# Side-chain requirements of a minibinder interface on GrpE

GrpE is the nucleotide exchange factor that releases ADP from the Hsp70 chaperone DnaK. The site studied here was a largely hydrophobic surface, formed by helices and neighbouring strands and bordered by charged residues.

The target sequence was: MRRREMNKIICVDCGNGDEVPFKPDEDRPVYCKECFQKHRTSPQNTKRVLDLESELETLKVEFEKSKKDYSYLYADFDNYKKLKEQDLLNAKMKSRIDVIKHLIELYEDINRVVKNSKDFENLSESIETVILKLEQIFKFESVEPIEVKTGEKFDPSLHRVVEEISTDDYGDNIICKEIKKGYKISGNVFQFSEVAVSQSESNTKEENVNVRN

The starting minibinder, 63 residues long, was: SKSLAERLEEVKPMLEVFYQRVVDESDDDDDDDDRDDDREMARLLSEIMSALEALIRKLERNS

The predicted pose of the binder on its target:
């Protein structure tokens, strides 16, 4: 038979006296047996449920606000995108109109020179003006020749081999001659340079020995 | 330095490359406005190439 020391308490809910096997803490409410049973089953879990429900409600309000803000931002972005698409189209159209105007002026200048030049000094100045306008148009349109240097190695991103020259003066696949000039537009190869490359004479002799059908 | 005839002969193939690019883009465009401007540009470039040939012949006769 175990004896426990009992401590007298006054229940904060009902005011009845009771005895408990533990020493009451001054900072905590104490309950009688019946009132403690009610608190044990409800009080802390009830408070946690209410706190979680309040937090859930707060999060729901924040979510709806964020959802509304997203809708406004999406509408703003969609409008901005449409404006930038229109700006791009307008810039493209303006550029084309400017090029067409320059081409018309150039055409009129060339025809004027062909029809009307009576002396060589005026002809030379007029042709220089035509060349300068053409060079400006090519600069604006980014049309440029591909530079080919004899003695450099063939580059398949810029060149196409159309001829092989048998020689021991260079190594294999070294550019010997430019056959046709290539061109870039806006940094991209539009027309490859056509080149002749060197090949070893021993390779050439092997091919020459190949049998006819 | 290069003569005027040499500079004109260098310009001809560049003009043809520009013309060919315009023709290629005109064939691929679905937008009627872009296609009309490309056709106008191609027409002008063709006229310019013809006029440039006449200019070169005039320069050769006068040299």
């Amino acid at each position: 038979m175990r004896r426990r020391e009992m401590n007298k308490i006054i229940c904060v809910d009902c005011g009845n006296g009771d005895e408990v096997p533990f020493k009451p803490d001054e900072d905590r409410p104490v309950y009688c047996k019946e009132c403690f049973q009610k608190h044990r089953t409800s009080p802390q879990n009830t408070k946690r449920v209410l706190d979680l429900e309040s937090e859930l409600e707060t999060l729901k309000v924040e979510f709806e606000k964020s959802k509304k803000d997203y809708s406004y931002l999406y509408a703003d972005f969609d409008n901005y995108k449409k404006l930038k698409e229109q700006d791009l189209l307008n810039a493209k159209m303006k550029s084309r109109i400017d090029v067409i105007k320059h081409l018309i002026e150039l055409y009129e200048d060339i025809n004027r020179v062909v029809k009307n030049s009576k002396d060589f000094e005026n002809l030379s100045e007029s042709i220089e003006t035509v060349i300068l306008k053409l060079e400006q148009i090519f600069k604006f349109e980014s049309v440029e020749p591909i530079e080919v240097k004899t003695g450099e190695k063939f580059d398949p991103s810029l060149h196409r081999v159309v001829e092989e020259i048998s020689t021991d003066d260079y190594g294999d696949n070294i550019i010997c001659k430019e056959i046709k000039k290539g061109y870039k537009i806006s940094g991209n190869v539009f027309q490859f340079s056509e080149v002749a490359v060197s090949q070893s004479e021993s390779n050439t002799k092997e091919e020459n020995v190949n049998v006819r059908n | 330095s290069k003569s005027l005839a040499e500079r004109l002969e260098e310009v001809k193939p560049m003009l043809e490359v520009f013309y060919q690019r315009v023709v290629d883009e005109s064939d691929d465009d679905d937008d009627d406005d872009d296609r009309d401007d490309d056709r106008e540009m191609a027409r002008l470039l063709s006229e310019i190439m013809s006029a440039l040939e006449a200019l070169i012949r005039k320069l050769e006769r006068n040299s």

All structures and outcomes were computed, with no measurement of affinity behind them. The binder comprised two helices joined by an acidic loop. Its first helix ran from target I127 past F138 to the strand residues Y183, I185 and F190, while its second followed the target helix bearing L103, Y107 and V114. Each variant was made from, and compared with, the best design at that point, termed the parent.

## The first helix and the middle of the second

R7K+D37V was far less likely to bind, by the model, than the starting design. In the parent, binder R7 formed salt bridges with target E128 and E135 and lay against I131, whereas binder D37 only grazed M93, R96 and I100. The variant could not be placed on the target with confidence. Lysine keeps the charge but is shorter and lacks arginine's broad guanidinium group, so it may have failed to span the glutamates, although D37V could also have contributed.

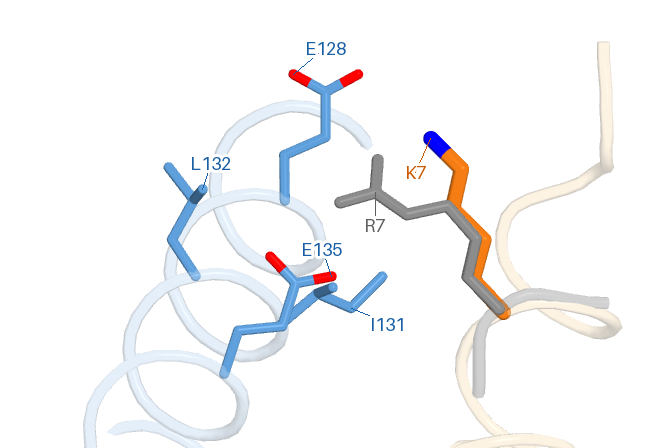
R7K near target E128, I131, L132 and E135, with the old side chain in gray, the new one in orange and target residues in blue. Each close-up shows one of several predicted models, with close polar atoms joined by dashes; the discussion ignores those that don't recur across predictions.

L15A+L44V was expected to be a weaker binder than the parent. Binder L15 had touched target L134 and F138, but alanine reached only F138. Binder L44 had rested on L103 and I104, while valine made no consistent contact. Binder L8 also lost I127 and I131, and A51 lost Y107, although L4, V11 and F18 gained contacts. Shortening both leucines probably loosened the packing, but their effects were not separated.

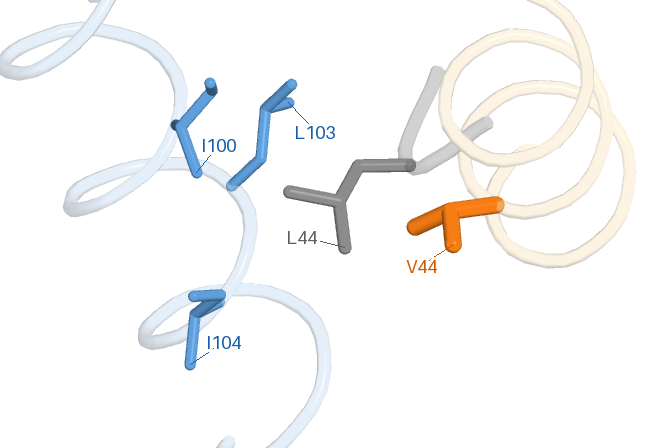
L44V beside target I100, L103 and I104.

I48V alone made binding much less likely, by the model. Binder I48 had sat among target L103, L106 and Y107, and with valine no reliable complex was predicted. Since valine is just one methylene group smaller, this hydrophobic patch appeared to need a close fit. Both of these variants were set aside.

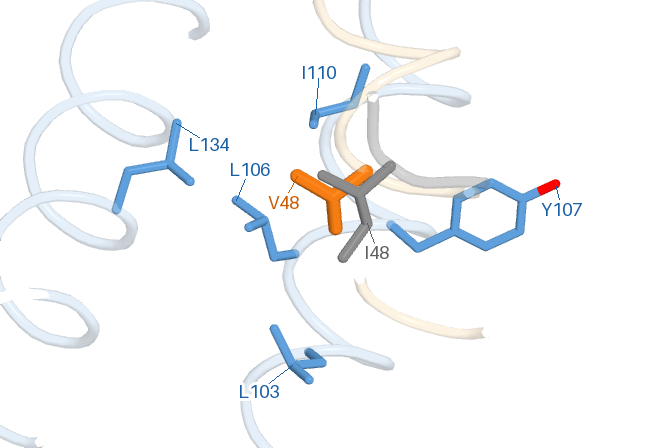
I48V, superimposed on the parent's pose, among target L103, L106, Y107, I110 and L134.

With R7L, the design was expected to be a far weaker binder, and its position on the target was uncertain. Leucine could in principle pack against target I131, but could not replace the salt bridges to E128 and E135. Together with the lysine variant, this suggested that binder position 7 needed arginine's combination of charge and reach.

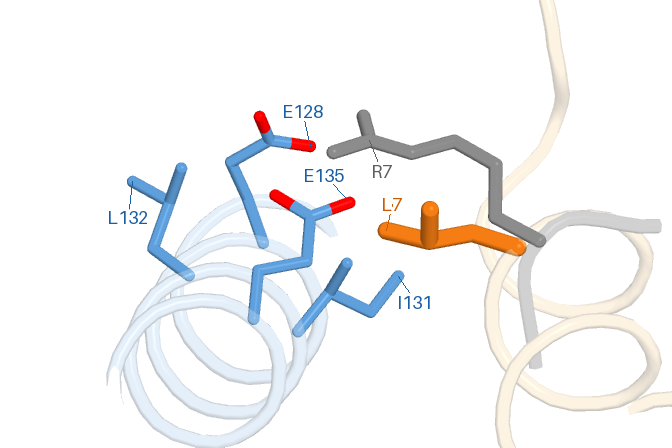
R7L, overlaid on the parent's pose, near target E128, I131, L132 and E135.

## Binder position 40 and the hydrophobic faces

E40M+L52F was also much less likely to bind, by the model, and yielded no dependable pose. Binder E40 had lain against target I100, and binder L52 had only brushed I110. A rigid phenyl ring may have crowded the space between the helices, but the methionine could equally have been responsible.

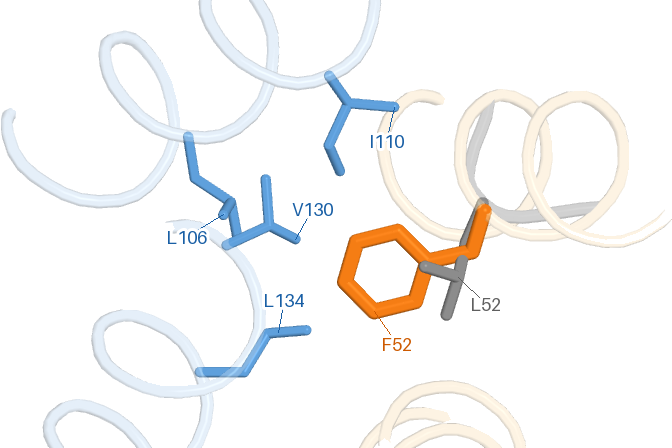
L52F, placed on the parent's pose, near target L106, I110, V130 and L134.

A far weaker binder was expected from M14E+E40K. Binder M14 had nestled against target F138, V143 and Y183, and no trustworthy arrangement emerged for the variant. Burying a carboxylate among these side chains would be costly. E40K simultaneously reversed a charge near target R96, offering a second possible cause.

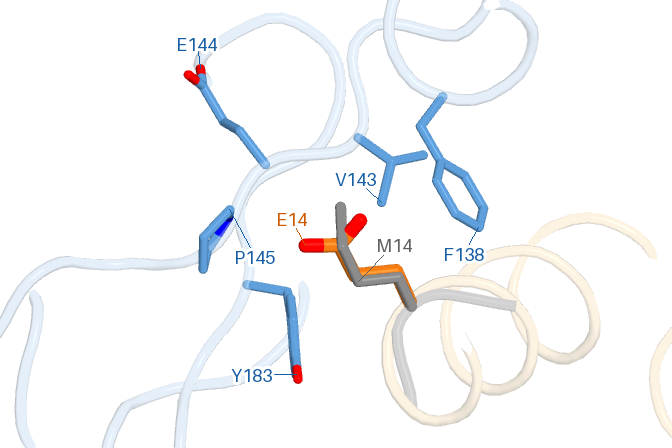
M14E, superimposed on the parent's pose, near target F138, V143 and Y183.

For E40D+L55A, the modelled likelihood of binding fell sharply, and the complex was again unresolved. Binder L55 had bridged target I110, V113, V114 and I127, which alanine would be too short to do. Aspartate kept the charge at binder position 40 but shortened its reach towards I100. Because E40 was never changed alone, its own importance remained uncertain.

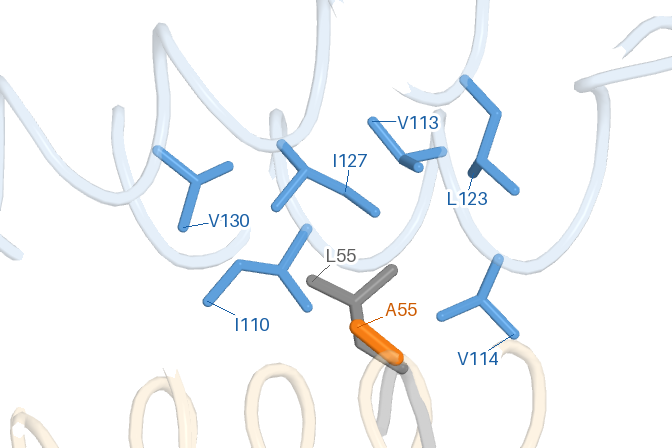
L55A, overlaid on the parent's pose, among target I110, V113, V114, L123, I127 and V130.

## Binder position 18

F18Q+E47M was expected to be a much weaker binder, with no convincing placement on the target. Binder F18 had contacted target I137 and E141, and binder E47 had lain on Y107. Exchanging an aromatic ring for a polar amide plausibly removed useful packing, though the loss of the glutamate beside Y107 may also have mattered. The starting design remained the parent.

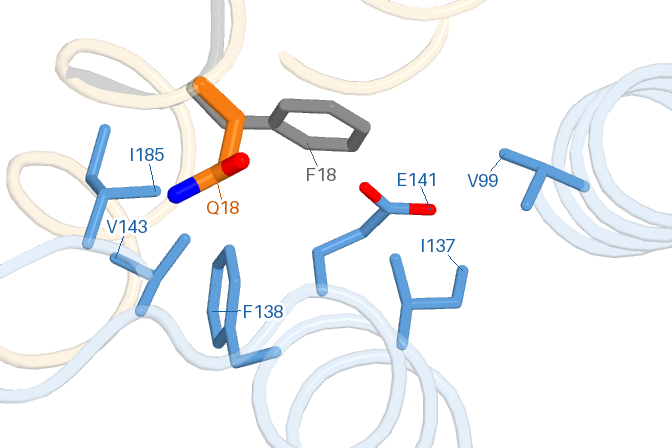
F18Q, laid onto the parent's pose, near target V99, I137, F138, E141 and V143.

F18W was more likely to bind, by the model, and became the new parent. Tryptophan kept the contacts with target I137 and E141 and extended to V99, L103, F138 and V143. Elsewhere, binder K58 gained contact with L123, and binder R21 lost its salt bridge to E141. The larger indole ring apparently filled a hydrophobic recess that phenylalanine had only partly occupied.

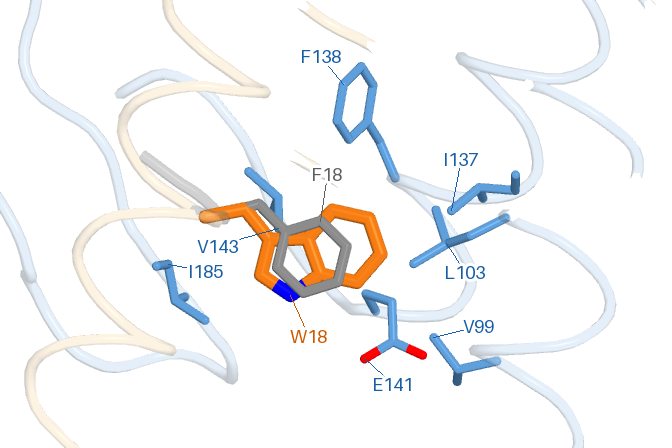
F18W among target V99, L103, I137, F138, E141, V143 and I185.

## The strand surface and the edges of the site

R21Y+K58R was about as likely to bind as the F18W parent, by the model, and was not retained. Binder Y21 lay on target I185 and F190, as arginine had. Binder R58 kept the hydrogen bond to the V114 backbone and added one to S117, but gave up lysine's packing against V114 and L123. Binder A54 also lost V114, and L55 lost I110 and V114, so the added polar contact may have been offset by poorer packing.

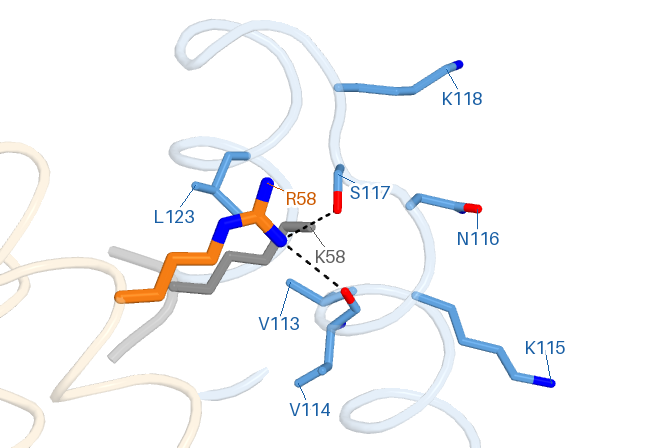
K58R beside target V113, V114, S117 and L123.

R21Y+M41L was expected to be a stronger binder and replaced the parent. Binder Y21 again covered target I185 and F190, a nonpolar surface suited to an aromatic ring. Binder M41 had packed against V99 and I100, whereas leucine only skimmed these and L103. Binder L45 lost L103, and I48 lost L106. These contacts did not explain the gain, and neither substitution could be credited alone.

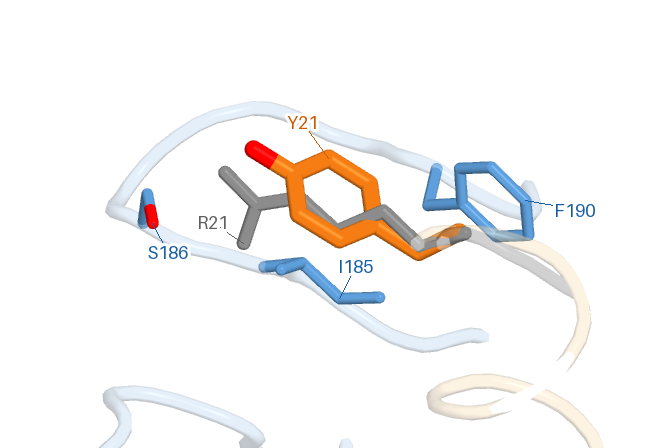
R21Y against target I185, S186 and F190.

L15S+Q20R raised the likelihood of binding further, by the model, and was carried forward. Binder S15 kept target F138 but lost L134, while binder R20 retained glutamine's contact with F190 and added a hydrogen bond to Q191. Binder W18 lost I137 but formed a hydrogen bond with E141; V11 reached E135, V22 reached R96, and L8 left I127 and I131. The new polar contacts may have helped, although the substitutions were not separated. A small residue was evidently acceptable at position 15, suggesting that L44V had been the more harmful partner of L15A.

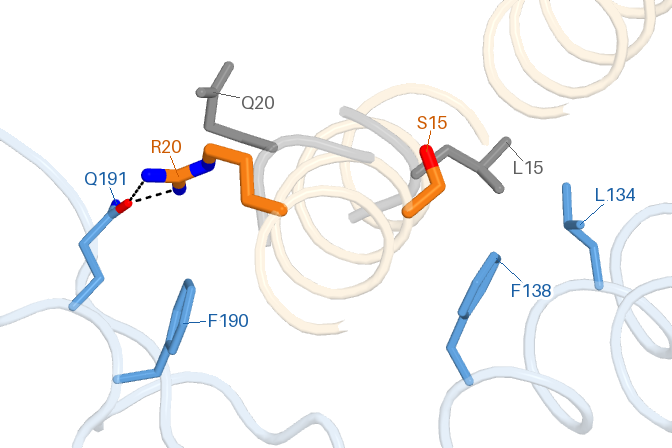
L15S and Q20R near target L134, F138, F190 and Q191.

D37V+A54V was expected to be neither a stronger nor a weaker binder, so the parent was kept. Neither binder position held a persistent target contact before or after substitution, although binder L59 gained F120. The tolerance of V37 here pointed to R7K as the likelier cause of the loss with R7K+D37V, with the caveat that the parents differed.

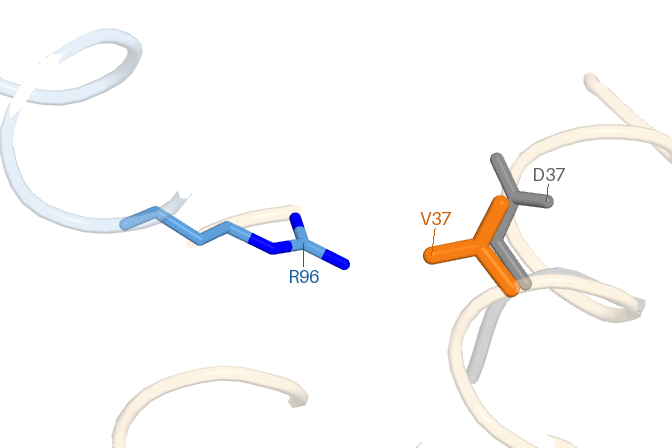
D37V near target R96.

N62H left the modelled likelihood of binding essentially unchanged and was not adopted. Histidine rested on target F120 just as asparagine had, and apparently offered no advantage at the end of the binder's second helix.

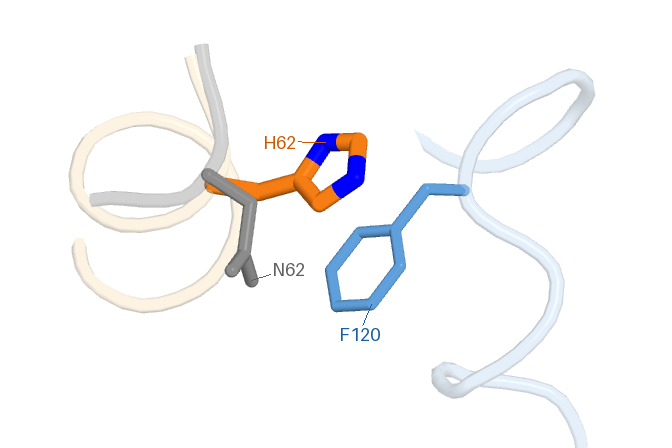
N62H beside target F120.

Y21F+I56A was far less likely to bind, by the model, and could not be positioned reliably. In the parent, binder Y21 lay on target I185 and F190, and binder I56 on I127. Phenylalanine preserves the ring, whereas alanine removes most of a hydrophobic side chain. I56A was therefore the more plausible cause, although a role for the tyrosine hydroxyl was not excluded.

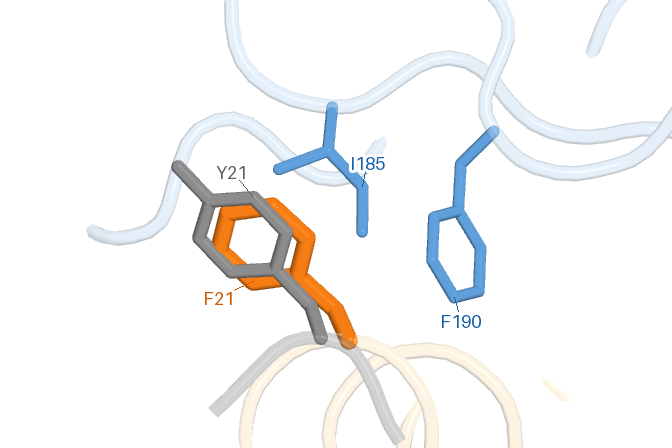
Y21F, superimposed on the parent's pose, against target I185 and F190.

## The interface as a whole

The best design carried L15S+F18W+Q20R+R21Y+M41L. It was expected to be a far stronger binder than the starting design, and its interface was predicted with confidence.

Its sequence was: SKSLAERLEEVKPMSEVWYRYVVDESDDDDDDDDRDDDRELARLLSEIMSALEALIRKLERNS

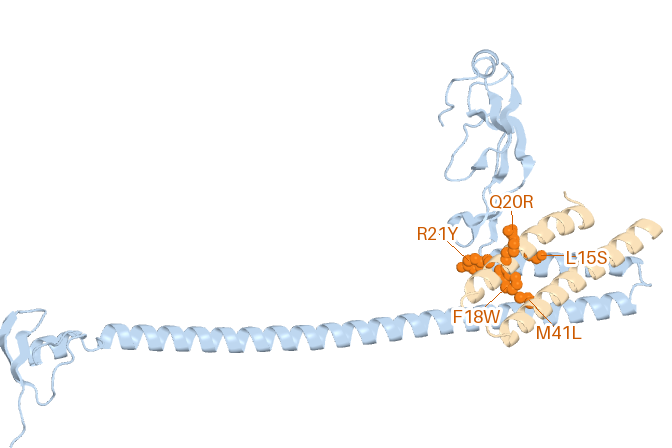
The final complex, with the target in pale blue, the binder in pale orange and side chains differing from the start as orange spheres.

The predictions favored hydrophobic packing from both binder helices, flanked by polar contacts. Single substitutions gave the clearest evidence: arginine at binder position 7 to meet target E128 and E135, tryptophan at 18 to fill the recess by V99, L103, F138 and V143, and isoleucine rather than valine at 48 against L103, L106 and Y107.

Paired substitutions more tentatively favored methionine at binder position 14 by target F138, and full-sized aliphatic residues at 44, 55 and 56 against L103, V114 and I127. On the target strands, they supported binder Y21 over I185 and F190 and binder R20 reaching Q191. Binder positions 15, 37, 54 and 62 appeared more permissive. The changes to avoid, by the model, were replacing R7 with lysine or leucine and trimming I48, and probably also shortening the other packing residues of the second helix, placing polar groups at 14 or 18, or enlarging L52.